Designing a minibinder for a HigA family antitoxin

The target is a bacterial addiction module antidote protein of the HigA family, or possibly one domain of it. Its binding site combines a largely nonpolar helical surface, an acidic edge and a loop near the N-terminus.

Target sequence: MVKNGMRPVHPGEILLEEFMKASAPPINANTLAKALEVPANRITAIIKGQRGITGDTAVRLAAFFNTTAEFWMNLQNAYDLCLAQRALPEKIRKHIEEKRGLLVSA

Starting binder, 90 residues: SKEELLKEFKEVVEKTLKELKKRDIPPELKKLFTEKLEELKKVKSIPSEEVKEILEKYLEYFMKVPQDETQFHANMLMDLKKIEEEAKKQ

Predicted complex (target, then binder):
């Protein structure tokens, strides 16, 4: 089964594509940073996928885009879990599960 | 090419339709998305403005999905957005 559509999607991609570019007129990183009262490089790093969304950024985005802060934090958490699950070697996952069976059943 | 992009678009539409049937979506939105996506399966060229409107509605739903479904819907949004933008260039 092809899994290309299940790649990890960074929250910055959602911010860029569905909020900044979808605005009328589109909002660039400098304009958004100014509106959020944060350094411009924070926004550019986020939309490039180089920096995650923190609680501080989530609250500012929520206020500006009229979302919940939880929406942004959920995007970040889902991304982090997606990366962690993909990175965990199957051999290690099995070893961990075997220890559960030995420890819990005893 | 236009043919390859149209094929990719229809594959994403089919995937989205299949997943919508399984999910607990508000009935009004489920009806809207299902009807629109069924029409899109039959198009001979990608209707960029209609796809844009559907994406805006899907984003509203996306902001309310459970945490464990977030990456799936994010993938669907990004796939459709990419195709819509590439279709506008044509």
């Amino acid at each position: 089964m092809v899994k290309n559509g299940m790649r990890p999607v960074h929250p910055g991609e959602i911010l860029l594509e569905e909020f900044m570019k979808a605005s009328a007129p589109p909002i660039n990183a400098n304009t958004l940073a100014k509106a959020l009262e944060v350094p411009a490089n924070r926004i550019t790093a986020i939309i490039k996928g180089q920096r995650g969304i923190t609680g501080d950024t989530a609250v500012r985005l929520a206020a500006f885009f009229n979302t919940t802060a939880e929406f942004w934090m959920n995007l970040q958490n889902a991304y982090d879990l997606c990366l962690a699950q993909r990175a965990l070697p199957e051999k290690i996952r099995k070893h961990i599960e075997e220890k559960r069976g030995l420890l819990v059943s005893a | 090419s236009k043919e390859e992009l149209l094929k990719e678009f229809k594959e994403v539409v089919e995937k989205t339709l299949k997943e919508l049937k399984k999910r607990d979506i508000p009935p009004e939105l489920k009806k809207l998305f299902t009807e629109k996506l069924e029409e899109l399966k039959k198009v001979k060229s990608i209707p960029s403005e209609e796809v844009k409107e559907i994406l805006e509605k899907y984003l509203e739903y996306f902001m309310k999905v459970p945490q464990d479904e977030t990456q799936f819907h994010a993938n669907m949004l990004m796939d459709l957005k990419k195709i819509e933008e590439e279709a506008k260039k044509q």

On the target, I14, F19, F71, L75 and A78 contribute to the nonpolar surface, E13, E17 and E18 make the acidic edge, and the loop includes M6, R7, P8 and V9. The binder meets them with its third and fourth helices. Every structure and binding effect here comes from evaluating computer-built complexes, and none is measured. Each design is compared with its parent, the best design up to that point.

1. What happens when L59K puts a positive charge on the binder's third helix? The mutation is predicted to be neutral. Leucine rests against target E18 and F19, and lysine keeps both contacts while adding a hydrogen bond to the E18 backbone. Elsewhere, binder K81 gains a salt bridge to target E18, and binder Q67 loses its hydrogen bond to target N74. Lysine's long carbon chain probably substitutes for leucine, but the parent stays.

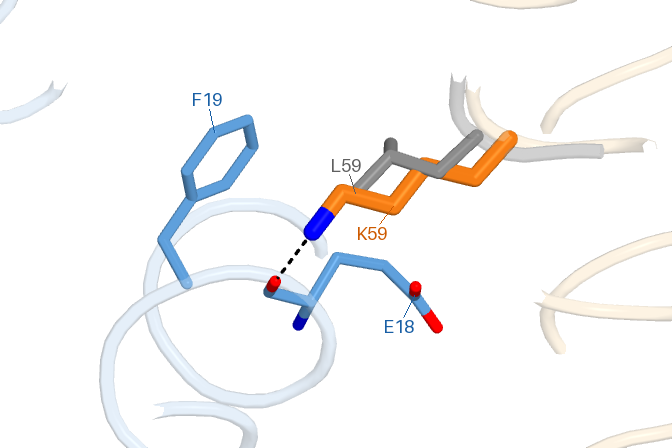
L59K beside target E18 and F19, with the old side chain gray, the new one orange and target residues blue. Only one of the repeated predictions is pictured each time, with dashes for its possible hydrogen bonds; some don't hold up in repeat predictions, and the text doesn't count them.

2. How does the fourth helix respond to Q67A and E85K together? This design ranks lower and cannot be placed reliably on the target. In the parent, Q67 hydrogen-bonds to the backbone of target N74, which alanine's side chain cannot do. Binder E85 lies near target E17, so reversing its charge might seem attractive, but it also forms a salt bridge with target K21. Either mutation could be responsible.

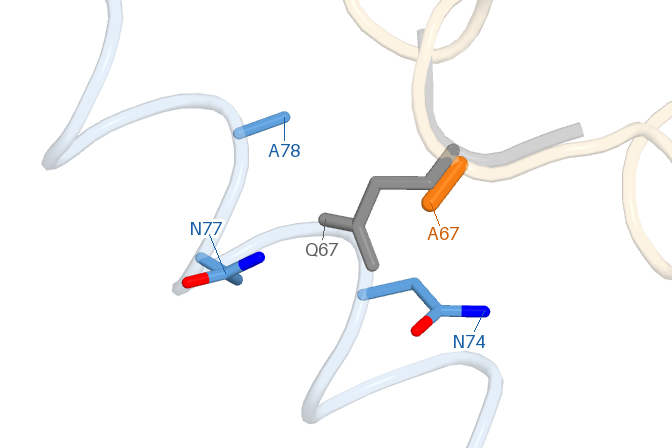
Q67A with target N74, N77 and A78.

3. What does A74W, in the middle of the fourth helix, do? Predicted affinity decreases sharply. The alanine's methyl group sits against target V9, and with tryptophan no convincing binding arrangement emerges. The likely reading is that the two proteins approach too closely here to admit an indole ring.

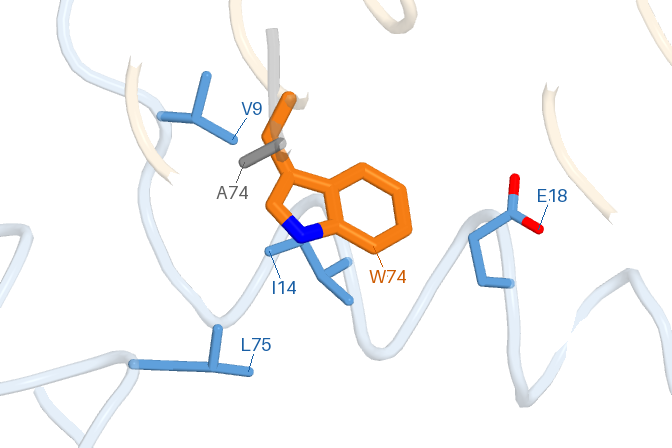
A74W with target V9, I14, E18 and L75.

4. And how does an aliphatic side chain fare there, as in A74L? It too ranks far lower, leaving the bound position uncertain. Leucine is a good chemical match for target V9, the alanine's partner, so the difficulty is probably its branched bulk.

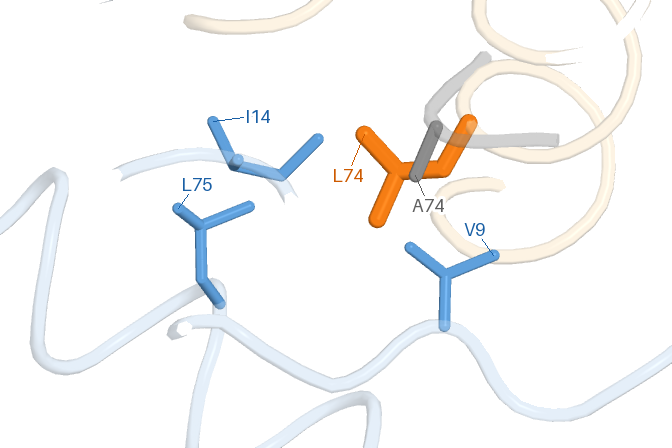
A74L with target V9, I14 and L75.

5. What if two binder amides become histidines, through Q71H and N75H? The pair is predicted to be strongly deleterious, and yields no dependable complex. In the parent, Q71 hydrogen-bonds to the backbone of target V9 while touching A78 and C82, and N75 hydrogen-bonds to the backbone of target R7 while touching M6. Histidine can form hydrogen bonds too, but its ring may put the donor and acceptor out of register with the loop. The two effects cannot be separated here.

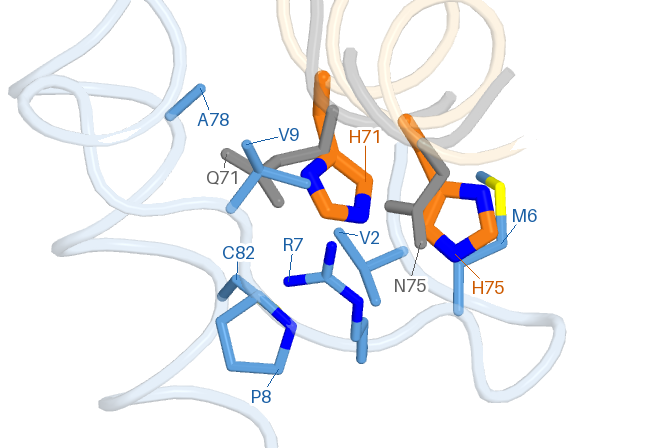
Q71H and N75H with target V2, M6, R7, P8, V9, A78 and C82.

6. How does the flexible side chain of A74M compare with alanine? Predicted affinity decreases, though less steeply than with tryptophan or leucine. The modelled complex is too uncertain to show what replaces the alanine's contact with target V9. An unbranched chain may bend aside more easily, yet all three replacements suggest a space sized for a small residue.

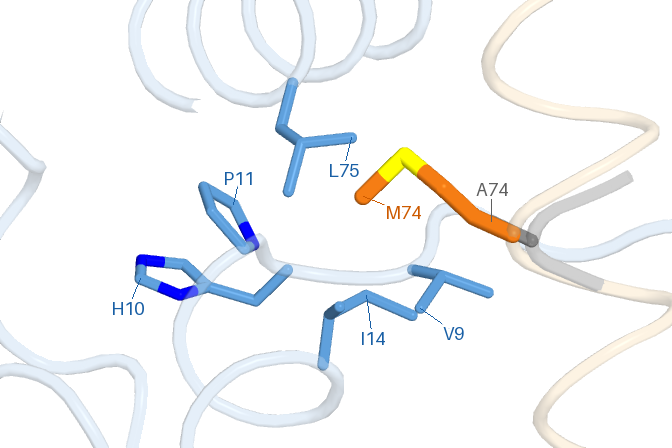
A74M with target V9, H10, P11, I14 and L75.

7. What comes of adding a hydroxyl to two binder rings, with F62Y and F72Y? The design ranks far lower, with no trustworthy placement on the target. In the parent, F62 nestles among target I14, F71 and L75, while F72 leans on target M6. Burying an unpaired hydroxyl in the nonpolar patch would plausibly be costly, although F72Y may contribute too.

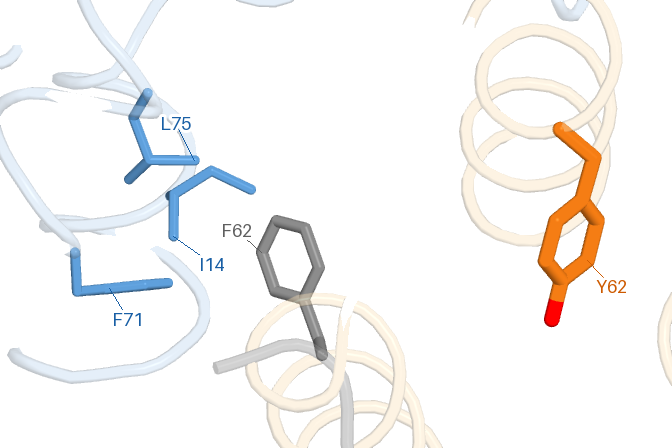
F62Y laid onto the parent's pose, with target I14, F71 and L75.

8. Does N75S, a smaller polar side chain, change anything? It is predicted to be deleterious, and the binding geometry becomes unclear. Asparagine lies against target M6 and R7 and hydrogen-bonds to the R7 backbone. Serine is probably too short to make that bond, which suggests that polarity alone is not enough.

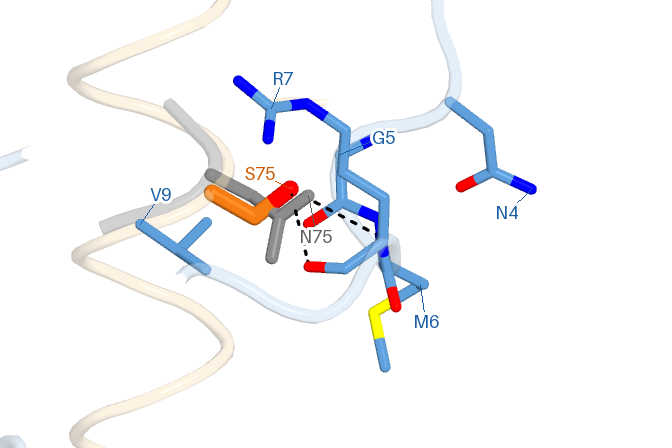
N75S with target N4, G5, M6, R7 and V9.

9. What about Q71V combined with E85N? This design ranks lower and has no well-defined bound arrangement. Valine's side chain cannot reproduce glutamine's hydrogen bond to the backbone of target V9, and neutral asparagine cannot keep the salt bridge to target K21. Both are plausible costs, and the pairing leaves their shares unknown.

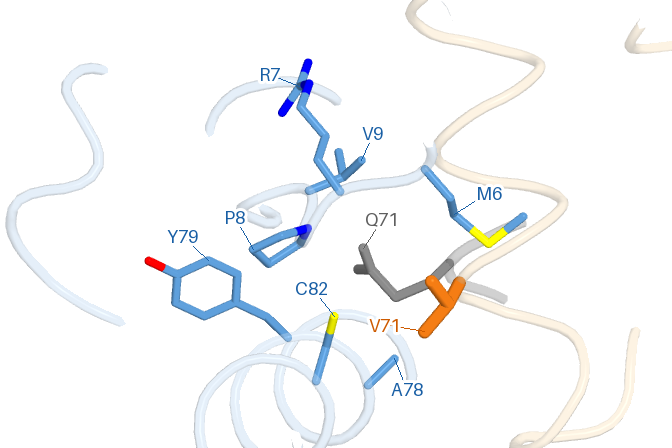
Q71V with target M6, R7, P8, V9, A78, Y79 and C82.

10. What follows when T70V exchanges a hydroxyl for a methyl group on the fourth helix? Predicted affinity increases. Threonine and valine have nearly the same shape, and both contact target L75 and A78, so the gain probably comes from giving these nonpolar residues a fully nonpolar partner. It comes even though binder M78 loses contact with target E13 and binder E85 loses its salt bridge to target K21. This design becomes the parent.

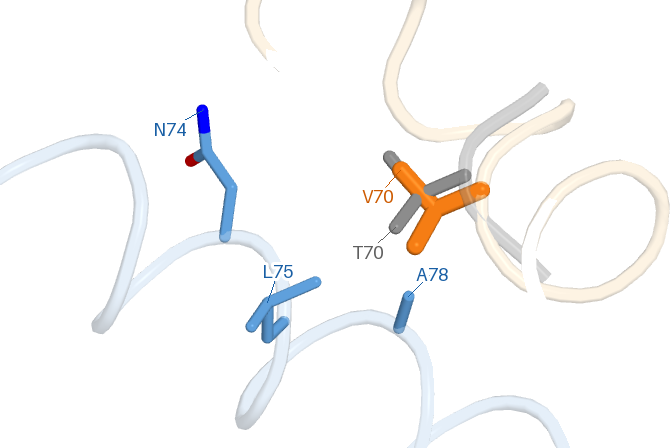
T70V with target N74, L75 and A78.

11. With binder V70 in place, how does L59K behave? It ranks about level with the parent. Lysine again keeps leucine's contacts with target E18 and F19 and hydrogen-bonds to the E18 backbone. Binder M63 and M78 pick up target F19 and E13 respectively, and binder K81 forms a salt bridge with target E18. Extra contacts need not raise predicted affinity, and the mutation is not kept.

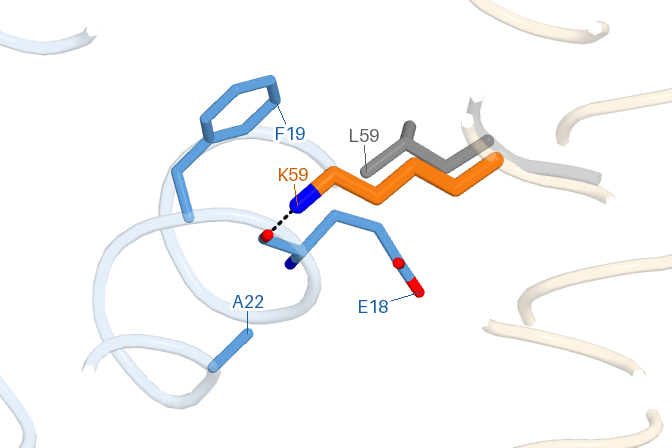
L59K with target E18, F19 and A22.

12. What do K36A in the second helix and E56K in the third do together? Predicted affinity increases greatly. Neither position makes a lasting contact with the target, before or after. Elsewhere, binder M63 gains contact with target F19 and binder M78 with target E13, while binder K81 loses its hydrogen bond to the backbone of target E17. These shifts do not explain so large a gain. A less negative third helix might suit the target's acidic edge, or the binder's own fold might benefit, but neither mutation can be credited alone. Both join T70V in the new parent.

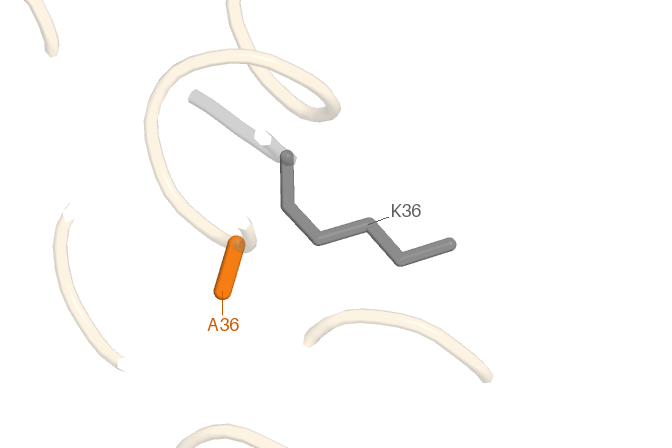
K36A with the old binder laid onto the new pose and no target residue near enough to draw.

13. How does this parent take E39K together with F72M? The combination is predicted to be strongly deleterious. Binder position 39, in the second helix, has no stable target contact with either side chain. Methionine settles against target M6, which F72 only grazes in this parent. Binder M78 loses target V9, while binder K81 regains its hydrogen bond to target E17 and binder E85 its salt bridge to target K21. The contacts offer no clear cause, and either mutation may matter.

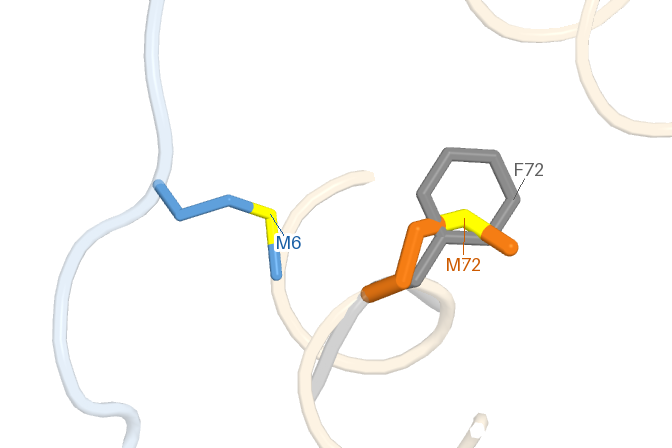
F72M with target M6.

14. What happens if N75D keeps the side chain's shape but adds a negative charge? The design ranks far lower. Aspartate forms a salt bridge with target R7 and a hydrogen bond to the backbone of target G5, but gives up asparagine's packing against M6 and R7 and its bond to the R7 backbone. An amide can donate a hydrogen bond where a carboxylate cannot, which may be why the new charge pair fails to compensate.

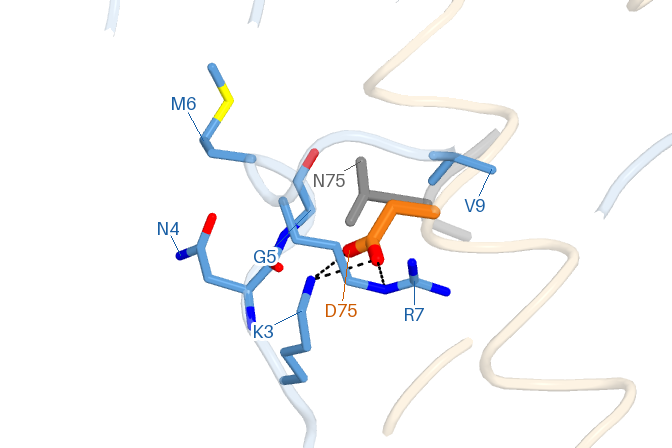
N75D with target K3, N4, G5, M6, R7 and V9.

15. And if N75S is paired with K15E in the first helix? Predicted affinity decreases steeply. Binder K15 only brushes target K3, and the glutamate instead touches target V2. Serine contacts target G5 and M6 and, like aspartate, bonds to the backbone of G5 in place of R7. Binder Q71 also loses contact with target P8. K15E may contribute, but the result agrees with the decline from N75S alone.

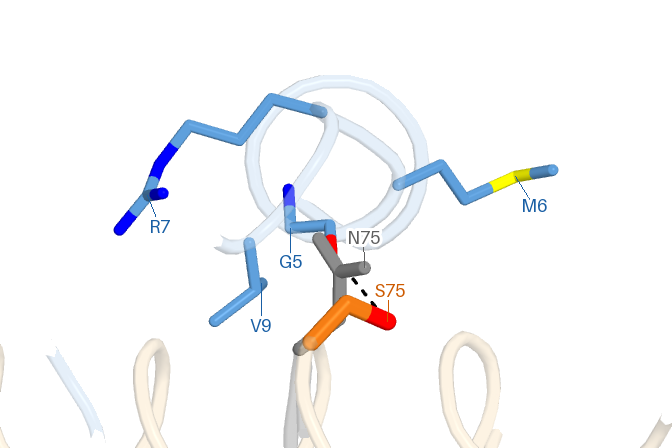
N75S with target G5, M6, R7 and V9.

16. What does L59K do in a parent carrying A36, K56 and V70? Predicted affinity is essentially unchanged. Lysine touches target E18 and hydrogen-bonds to its backbone, but lacks leucine's contact with target F19, and binder F62 loses target L75. The gain and losses may roughly cancel, and the parent keeps its leucine.

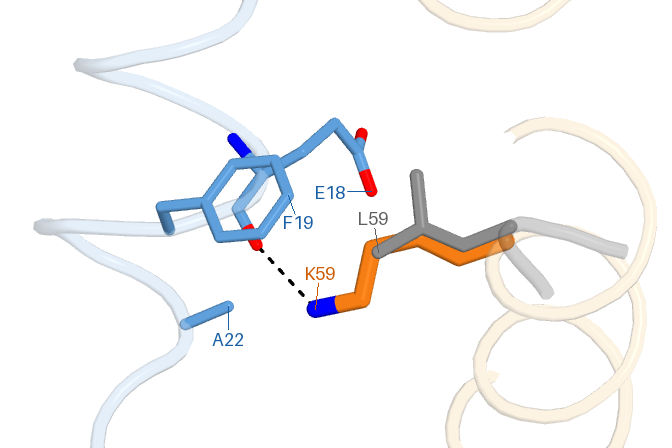
L59K with target E18, F19 and A22.

The best design overall is design 12, which carries K36A, E56K and T70V. It ranks far higher than the starting binder, and its interface is predicted with confidence.

Final sequence: SKEELLKEFKEVVEKTLKELKKRDIPPELKKLFTEALEELKKVKSIPSEEVKEILKKYLEYFMKVPQDEVQFHANMLMDLKKIEEEAKKQ

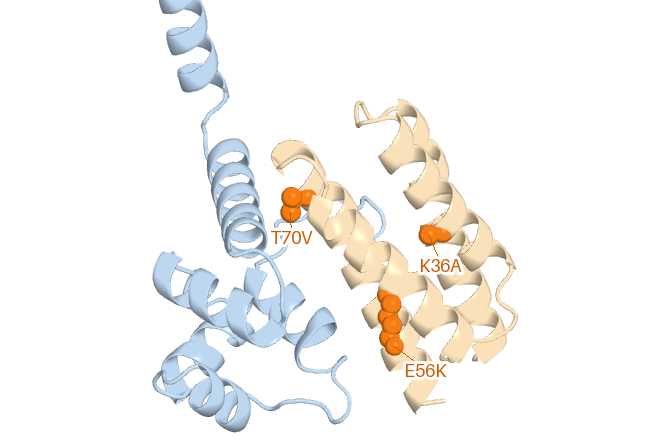
The whole final complex, with the target pale blue, the binder pale orange and the side chains that differ from the start as orange spheres.

So what does this target want from a binder? On its helical surface, the predictions favor nonpolar side chains that fit closely. Binder F62 meets target I14, F71 and L75, binder M63 meets target F19, T67 and F71, and binder M78 reaches from target V9 and I14 to the acidic edge, though neither methionine is varied here. Against target L75 and A78, binder position 70 does better with valine than threonine. Binder position 59 accepts leucine or lysine about equally.

Along the target's loop, the predictions favor a small alanine at binder position 74 and neutral amides that bond to the backbone, with Q71 reaching target V9 and N75 reaching target R7. The evidence is firmer for N75, since Q71 changes only alongside other mutations. Outside the contact surface, binder A36 and K56 are favored as a pair.

The predictions argue against bulk at binder position 74 and against shortening or charging N75. They also disfavor the paired changes involving binder F62, Q67, F72 or E85, although the cost of each mutation alone remains unknown.